# A minibinder at the tryptophan site of a bacterial nucleotidyltransferase

A tryptophan on a helix marked this site on the target, a putative bacterial nucleotidyltransferase. Around it lay aliphatic side chains, a group of acids and two loop arginines.

Target sequence: MVDQSIVNSIKNYMLQLGVLGIHPEKVILFGSFATGKANELSDIDLIVIAPEFDGNRQIQLIKKLWKATSADNRIEPIPCGKDEWENNHSRPILEIARNEGIVFAA

The starting minibinder, 92 residues long: SLRYRRRSARIVRFELFDAYEKAEEEGETGALGYIREAVNTLVYGIAAMTRDVLRDALALLEKAYNALKDPNSKAGKIIAESIARVKKAIRS

Computed backbone of the complex, before any changes:
Amino acid sequence: MVDQSIVNSIKNYMLQLGVLGIHPEKVILFGSFATGKANELSDIDLIVIAPEFDGNRQIQLIKKLWKATSADNRIEPIPCGKDEWENNHSRPILEIARNEGIVFAA
Amino acid sequence: SLRYRRRSARIVRFELFDAYEKAEEEGETGALGYIREAVNTLVYGIAAMTRDVLRDALALLEKAYNALKDPNSKAGKIIAESIARVKKAIRS
């Protein structure tokens, strides 16, 4: 069971991404908060799945992931394209997220 | 340690967001692609943050630095700090 304050931080983060022009299909919480091993030093590890990241790695796009963390600085976002999430099985972090991640849909 | 390497990579990423902006303002266009590639290497490699990922980022940062018209520019100073930080993280 994920703590409600973490759920709220993730939802606020998704809203801020929308303000910045990134429209995630979903966000996957993984790592220590997903496995119940988090402590006060843990990051909130997120895969951000959005079509804007398919084929686009420009600095102006990538830095928006961190501009959106104003509400909770523990958030550590990792970009993933929509097609990439569906079709790319060679990024180890995506496999970890698929196996143990908690889905937050838009 | 993995934790130290990840923390170092996060710091370098923010430094390089700034370096990219400064390089644009200063007309250091030859460095921009290398800075962008270094950022993406760290962002997409953050989970495992191996020494190989850090060495790949280091090589890109050295190319960015060598592409500068003025190594003493604001961008040049940031890139030099980032290089030092990555080198230290590789040794951790």
């Amino acid at each position: 069971m994920v703590d409600q304050s973490i759920v709220n931080s993730i939802k606020n983060y998704m809203l801020q991404l929308g303000v910045l022009g990134i429209h995630p299909e979903k966000v996957i919480l993984f790592g220590s908060f997903a496995t119940g091993k988090a402590n006060e030093l843990s990051d909130i590890d997120l895969i951000v799945i959005a079509p804007e990241f398919d084929g686009n790695r420009q600095i102006q796009l990538i830095k928006k992931l961190w501009k959106a963390t104003s509400a909770d600085n523990r958030i550590e976002p990792i970009p993933c394209g929509k097609d990439e999430w569906e079709n790319n099985h060679s990024r180890p972090i995506l496999e970890i997220a698929r196996n143990e991640g908690i889905v937050f849909a838009a | 340690s993995l934790r130290y390497r990840r923390r170092s990579a996060r710091i370098v990423r923010f430094e390089l967001f700034d370096a990219y902006e400064k390089a644009e303002e200063e007309g250091e266009t030859g460095a921009l692609g290398y800075i962008r590639e270094a950022v993406n290497t760290l962002v997409y490699g953050i989970a495992a943050m191996t020494r190989d990922v850090l060495r790949d980022a280091l090589a890109l940062l050295e190319k960015a630095y060598n592409a500068l018209k003025d190594p003493n520019s604001k961008a040049g100073k940031i890139i030099a700090e980032s290089i030092a930080r990555v080198k230290k993280a590789i040794r951790s």

All structures and binding effects described here were computed, not measured.

On the binder's first helix, R13, F14 and F17 lay against target W66, while R6 and R10 engaged the target acids D43, D45 and E76. The second helix reached from target I59 to I93. Each step mutated the incumbent, the best design so far, and was judged against it.

## Step 1: Y44D

Y44D increased predicted affinity. The tyrosine, on the second helix, had rested against target R57, P79 and R91. Aspartate formed salt bridges with both arginines, suggesting that a complementary charge suited them better than a ring. Binder N40 also gained a hydrogen bond to target R57. This design became the incumbent.

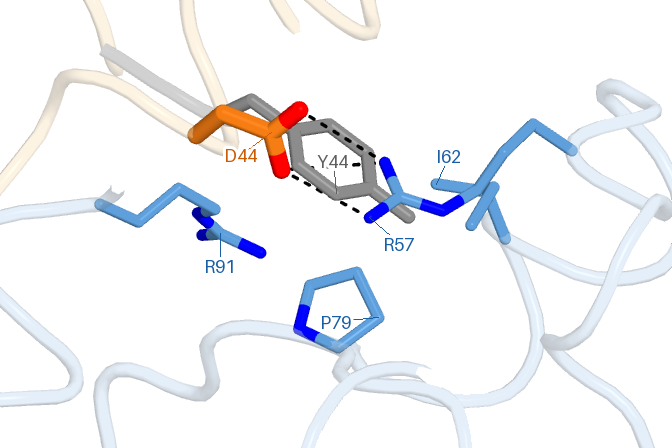
Y44D beside target R57, P79 and R91, with the old side chain gray, the new one orange and target residues blue. The close-ups each come from a single predicted structure, whose polar contacts are dashed; a bond that most other predictions lack is treated as absent in the text.

## Step 2: R36I/A47I

R36I/A47I was predicted to destabilize the complex greatly. Binder I36 scarcely reached target I59 and gave up the arginine's packing against Q58. I47 added target F30, D45 and I78 to alanine's contact with I93. Lost packing or an awkwardly branched side chain could have been responsible, but the two were not separated.

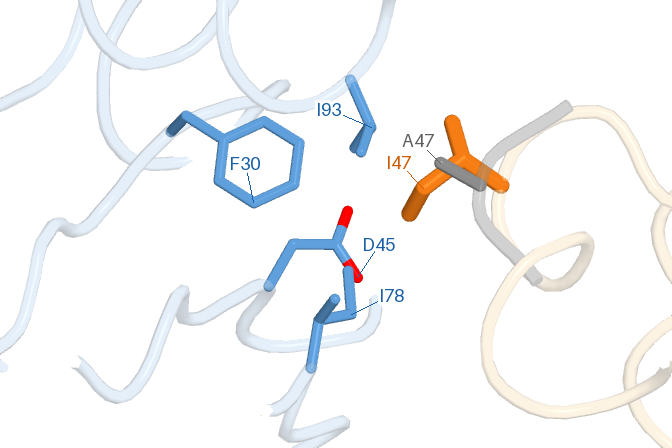
A47I among target F30, D45, I78 and I93.

## Step 3: A48N

A48N left predicted affinity essentially unchanged and was not kept. Neither side chain at this second-helix position made a lasting contact with the target.

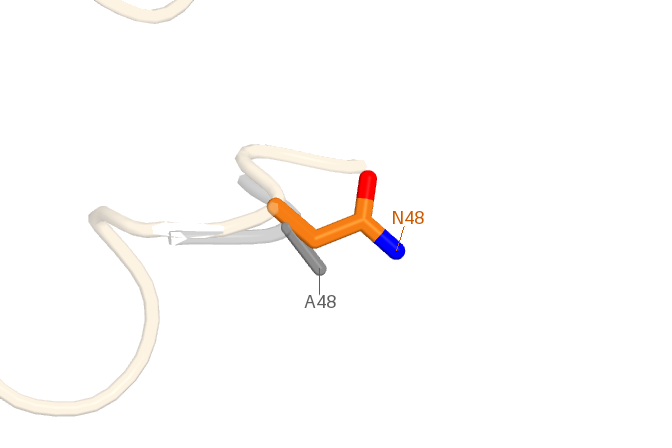
A48N, with no target residue near enough to draw.

## Step 4: R36E

R36E was predicted to be tolerated, without displacing the incumbent. Glutamate still touched target Q58 and exchanged packing against I59 for a hydrogen bond to its backbone, while binder F17 lost target I62. A positive charge seemed dispensable here.

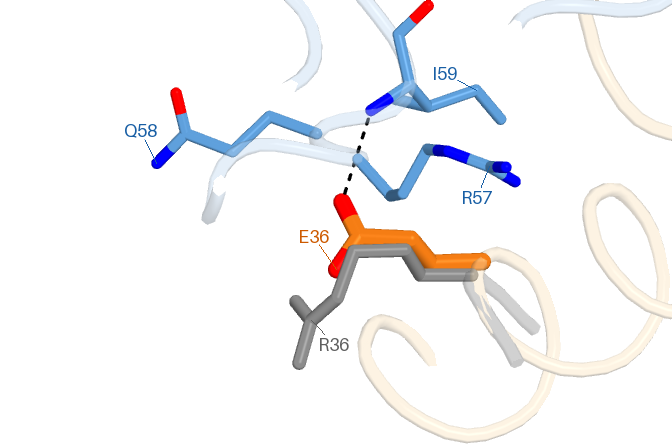
R36E beside target R57, Q58 and I59.

## Step 5: R13I/R36E

R13I/R36E gave a better predicted binder, and both mutations were carried forward. I13 stayed against target W66 but gave up arginine's salt bridge to E76. Binder E36 packed against target Q58 and I59 and bonded to the I59 backbone. Binder R10 lost its salt bridges, whereas R3 engaged target L41.

Since R36E alone had been neutral, the gain probably came from R13I or from the combination. An aliphatic neighbor may have suited the tryptophan better than a charged one.

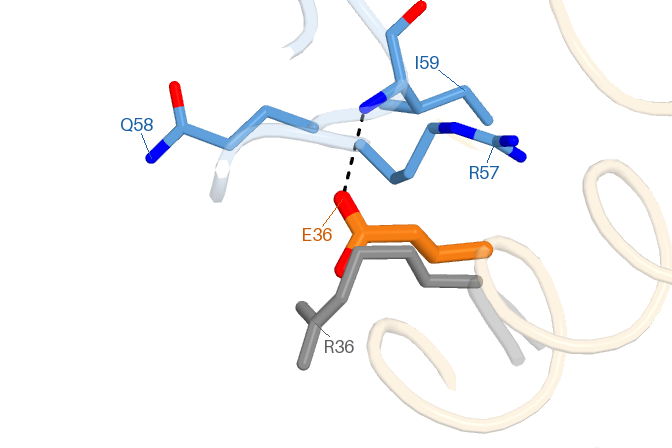
R36E with target R57, Q58 and I59.

## Step 6: E36Y

With E36Y, predicted affinity decreased. Tyrosine bonded to the backbone of target R57 instead of I59, and binder N40 lost its own backbone bond and packing there. The ring apparently competed with a neighbor for the same loop.

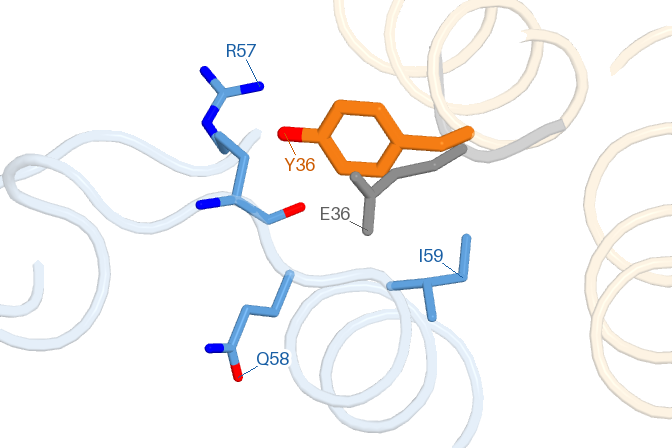
E36Y near target R57, Q58 and I59.

## Step 7: A47F

A47F was predicted to be neutral and was not retained. The incumbent's alanine touched target F30, and phenylalanine also reached G31, D45 and I93. There was evidently room for a ring, although filling it brought no clear benefit.

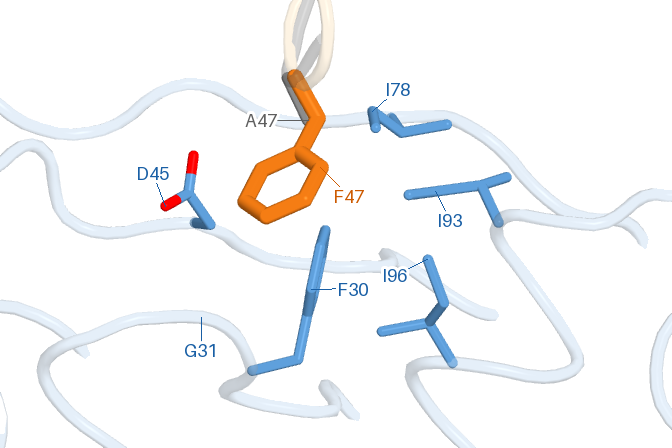
A47F among target F30, G31, D45 and I93.

## Step 8: V39W/I46Y

V39W/I46Y was predicted to be severely damaging. On the second helix, V39 had touched target I59, and I46 had met target W66, E76 and I78. The mutant could not be placed reliably on the target, so crowding by the larger rings remained a conjecture.

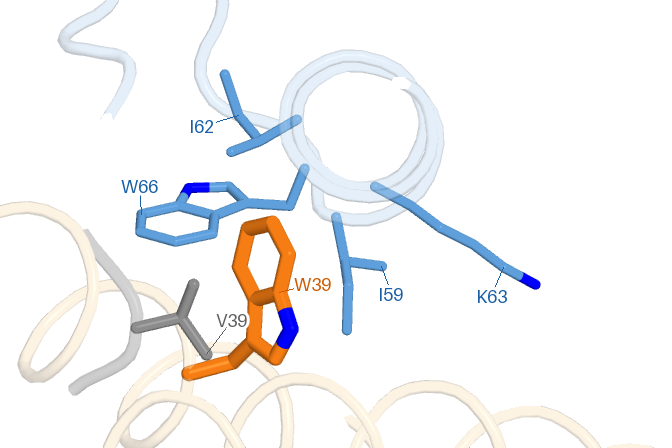
V39W with target I59, I62, K63 and W66.

## Step 9: R3Q/I46Y

R3Q/I46Y made a poorer predicted binder. Glutamine only grazed target L41, where arginine had supplied packing and a backbone hydrogen bond. Binder Y46 bonded to target E76 but lost I78, and binder N40 loosened its hold on target R57. Either mutation could have contributed.

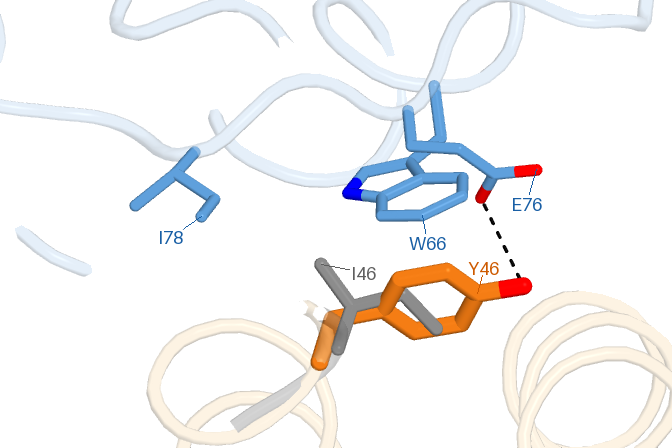
I46Y beside target W66, E76 and I78.

## Step 10: V43M/D44W

Predicted affinity decreased sharply with V43M/D44W. Methionine kept valine's contacts with target W66 and P79 and added I62. Tryptophan lay against target I78, R91 and I93, but the salt bridges to R57 and R91 were gone. Their loss was a plausible cause, given step 1, though methionine's share was unknown.

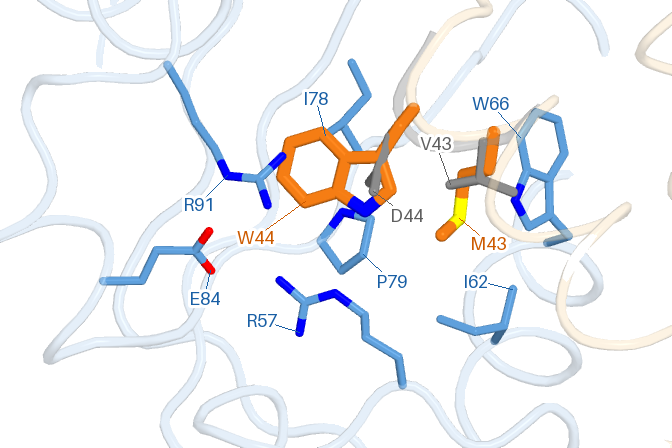
V43M/D44W among target R57, I62, W66, I78, P79 and R91.

## Step 11: E24T

E24T made little difference to predicted affinity, and the incumbent stood. This first-helix glutamate had only brushed target Q60, and threonine found no regular partner.

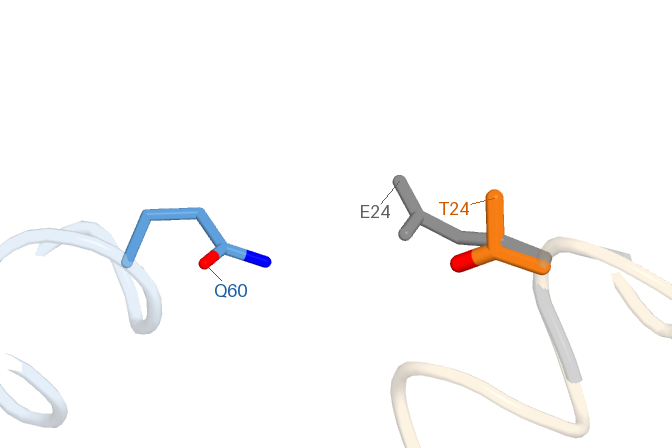
E24T near target Q60.

## Step 12: R6E/I13K

R6E/I13K was predicted to destabilize the complex. Binder R6 had formed salt bridges with target D43, D45 and E76, whereas glutamate set a negative charge beside D43. Binder K13 still touched target W66 but returned a charge to its side. Repulsion at position 6 was the readiest explanation, although it was not isolated.

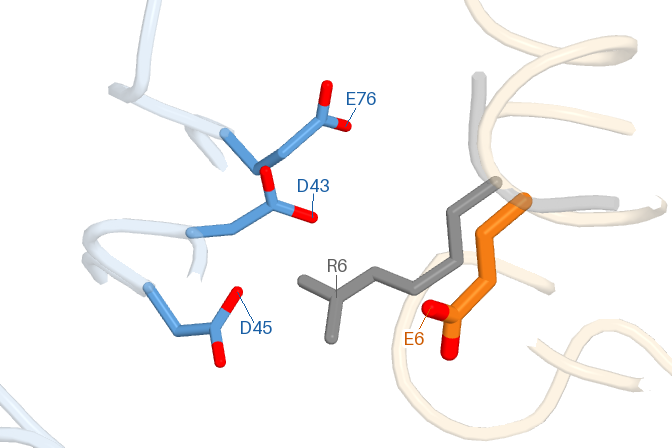
R6E facing target D43, D45 and E76.

## Step 13: F17Q/I35V

F17Q/I35V lowered predicted affinity. Phenylalanine had spanned target I59, I62, K63 and W66, of which glutamine retained only K63. Shortening binder I35 removed a marginal contact with target I59. Losing the ring's broad nonpolar surface probably mattered more, but neither mutation was tried alone.

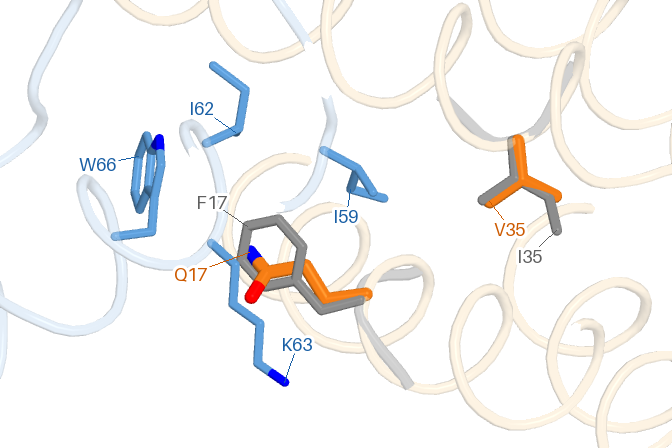
F17Q/I35V with target I59, I62, K63 and W66.

## Step 14: R10T/N40D

R10T/N40D was predicted to be damaging. Binder R10 had lain against target W66 and N73 and bonded to T69 and the I75 backbone; threonine offered only a hydrogen bond to target E76. Binder D40 formed a salt bridge with target R57 as binder D44 lost its own, so the two acids may have competed for one partner.

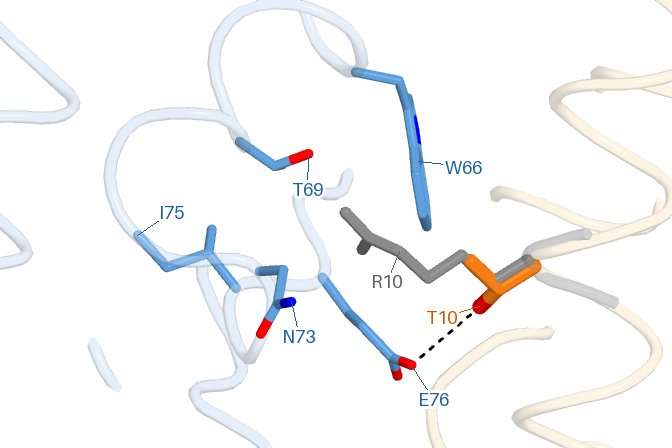
R10T among target W66, T69, N73, I75 and E76.

## Step 15: N40S/A47G

N40S/A47G yielded a far poorer predicted binder. Serine touched target R57 without asparagine's hydrogen bonds, and glycine lost alanine's contact with target F30. Both new residues also favor helices less, so a weakened second helix may have compounded these losses.

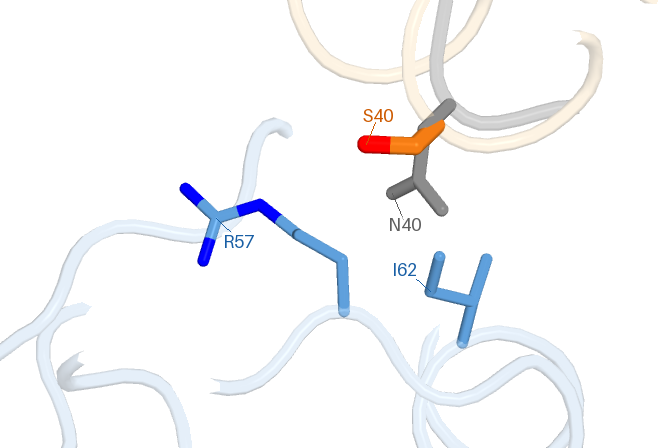
N40S near target R57 and I62.

## Step 16: R6K/Y20W

R6K/Y20W was predicted to be tolerated, but was not adopted. Lysine preserved the salt bridges to target D43, D45 and E76, and tryptophan, like the first-helix tyrosine it replaced, leaned on target I59. Each mutation conserved the chemistry of its position.

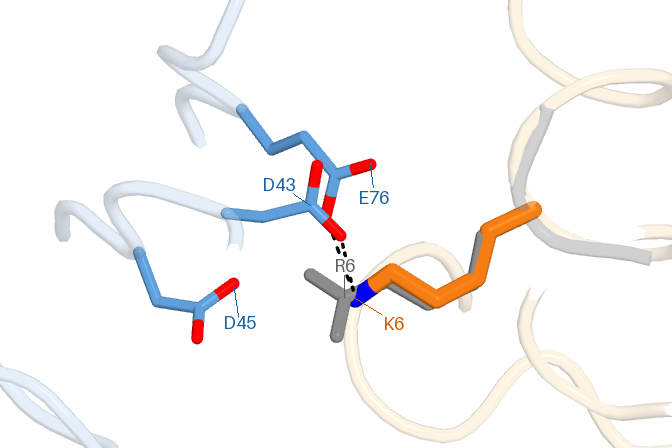
R6K facing target D43, D45 and E76.

## Step 17: F14Y/Y20W

Predicted affinity held about level with F14Y/Y20W, leaving the incumbent in place. Binder Y14 kept the ring contact with target W66 and added hydrogen bonds to its backbone and to T69. Binder W20 reached target Q60 as well as I59. The new bonds may merely have repaid the cost of removing water from the hydroxyl.

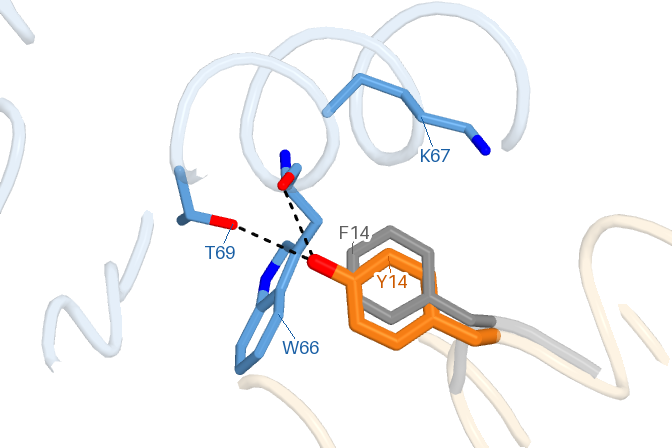
F14Y beside target W66, K67 and T69.

## Step 18: I46Y

I46Y alone decreased predicted affinity. As in step 9, tyrosine traded contact with target I78 for a hydrogen bond to E76, and binder N40 lost packing and a hydrogen bond at target R57. The polar gain apparently could not replace isoleucine's compact fit. This mutation probably contributed to the declines in steps 8 and 9.

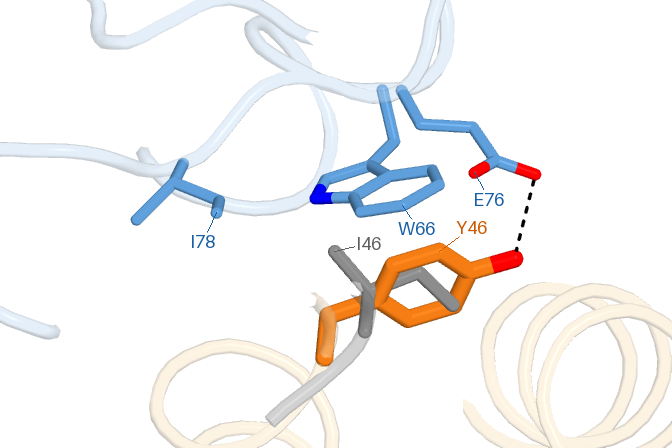
I46Y with target W66, E76 and I78.

## The design carrying R13I/R36E/Y44D

The best design overall came from step 5. With R13I/R36E/Y44D, it was a far better predicted binder than the start, and its interface was modelled with confidence.

Final sequence: SLRYRRRSARIVIFELFDAYEKAEEEGETGALGYIEEAVNTLVDGIAAMTRDVLRDALALLEKAYNALKDPNSKAGKIIAESIARVKKAIRS

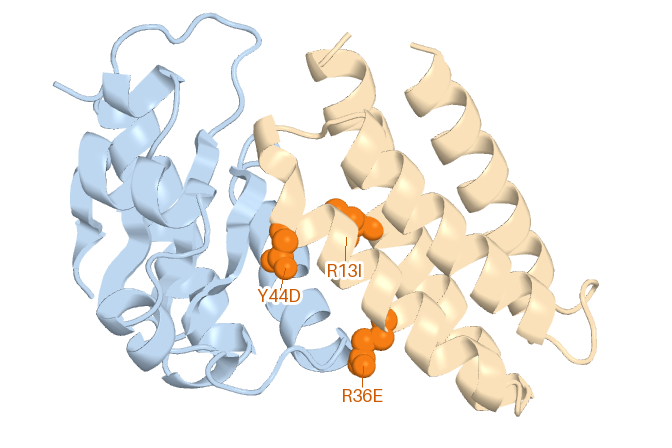
The final complex, with the target pale blue, the binder pale orange and the R13I/R36E/Y44D side chains as orange spheres.

## What the predictions favored

The predictions favored a nonpolar cover over target W66 and I59, supplied by aromatic binder residues at 14, 17 and 20 and compact aliphatic ones at 13, 39, 43 and 46. Around this core they favored matched charges: aspartate at binder position 44 for target R57 and R91, the only gain traced to a single mutation, and arginine or lysine at 6 for the target's acids. Binder R10, E36 and N40 added hydrogen bonds to the target's backbone. Position 47 accepted alanine or phenylalanine, while 24 and 48 appeared peripheral.

The clearest things to avoid were tyrosines at binder positions 36 and 46, each predicted to be damaging alone. Paired mutations also argued, less directly, against an acid at 6, losing the ring at 17, replacing R10 or N40, and adding bulk at 39, 43 or 44.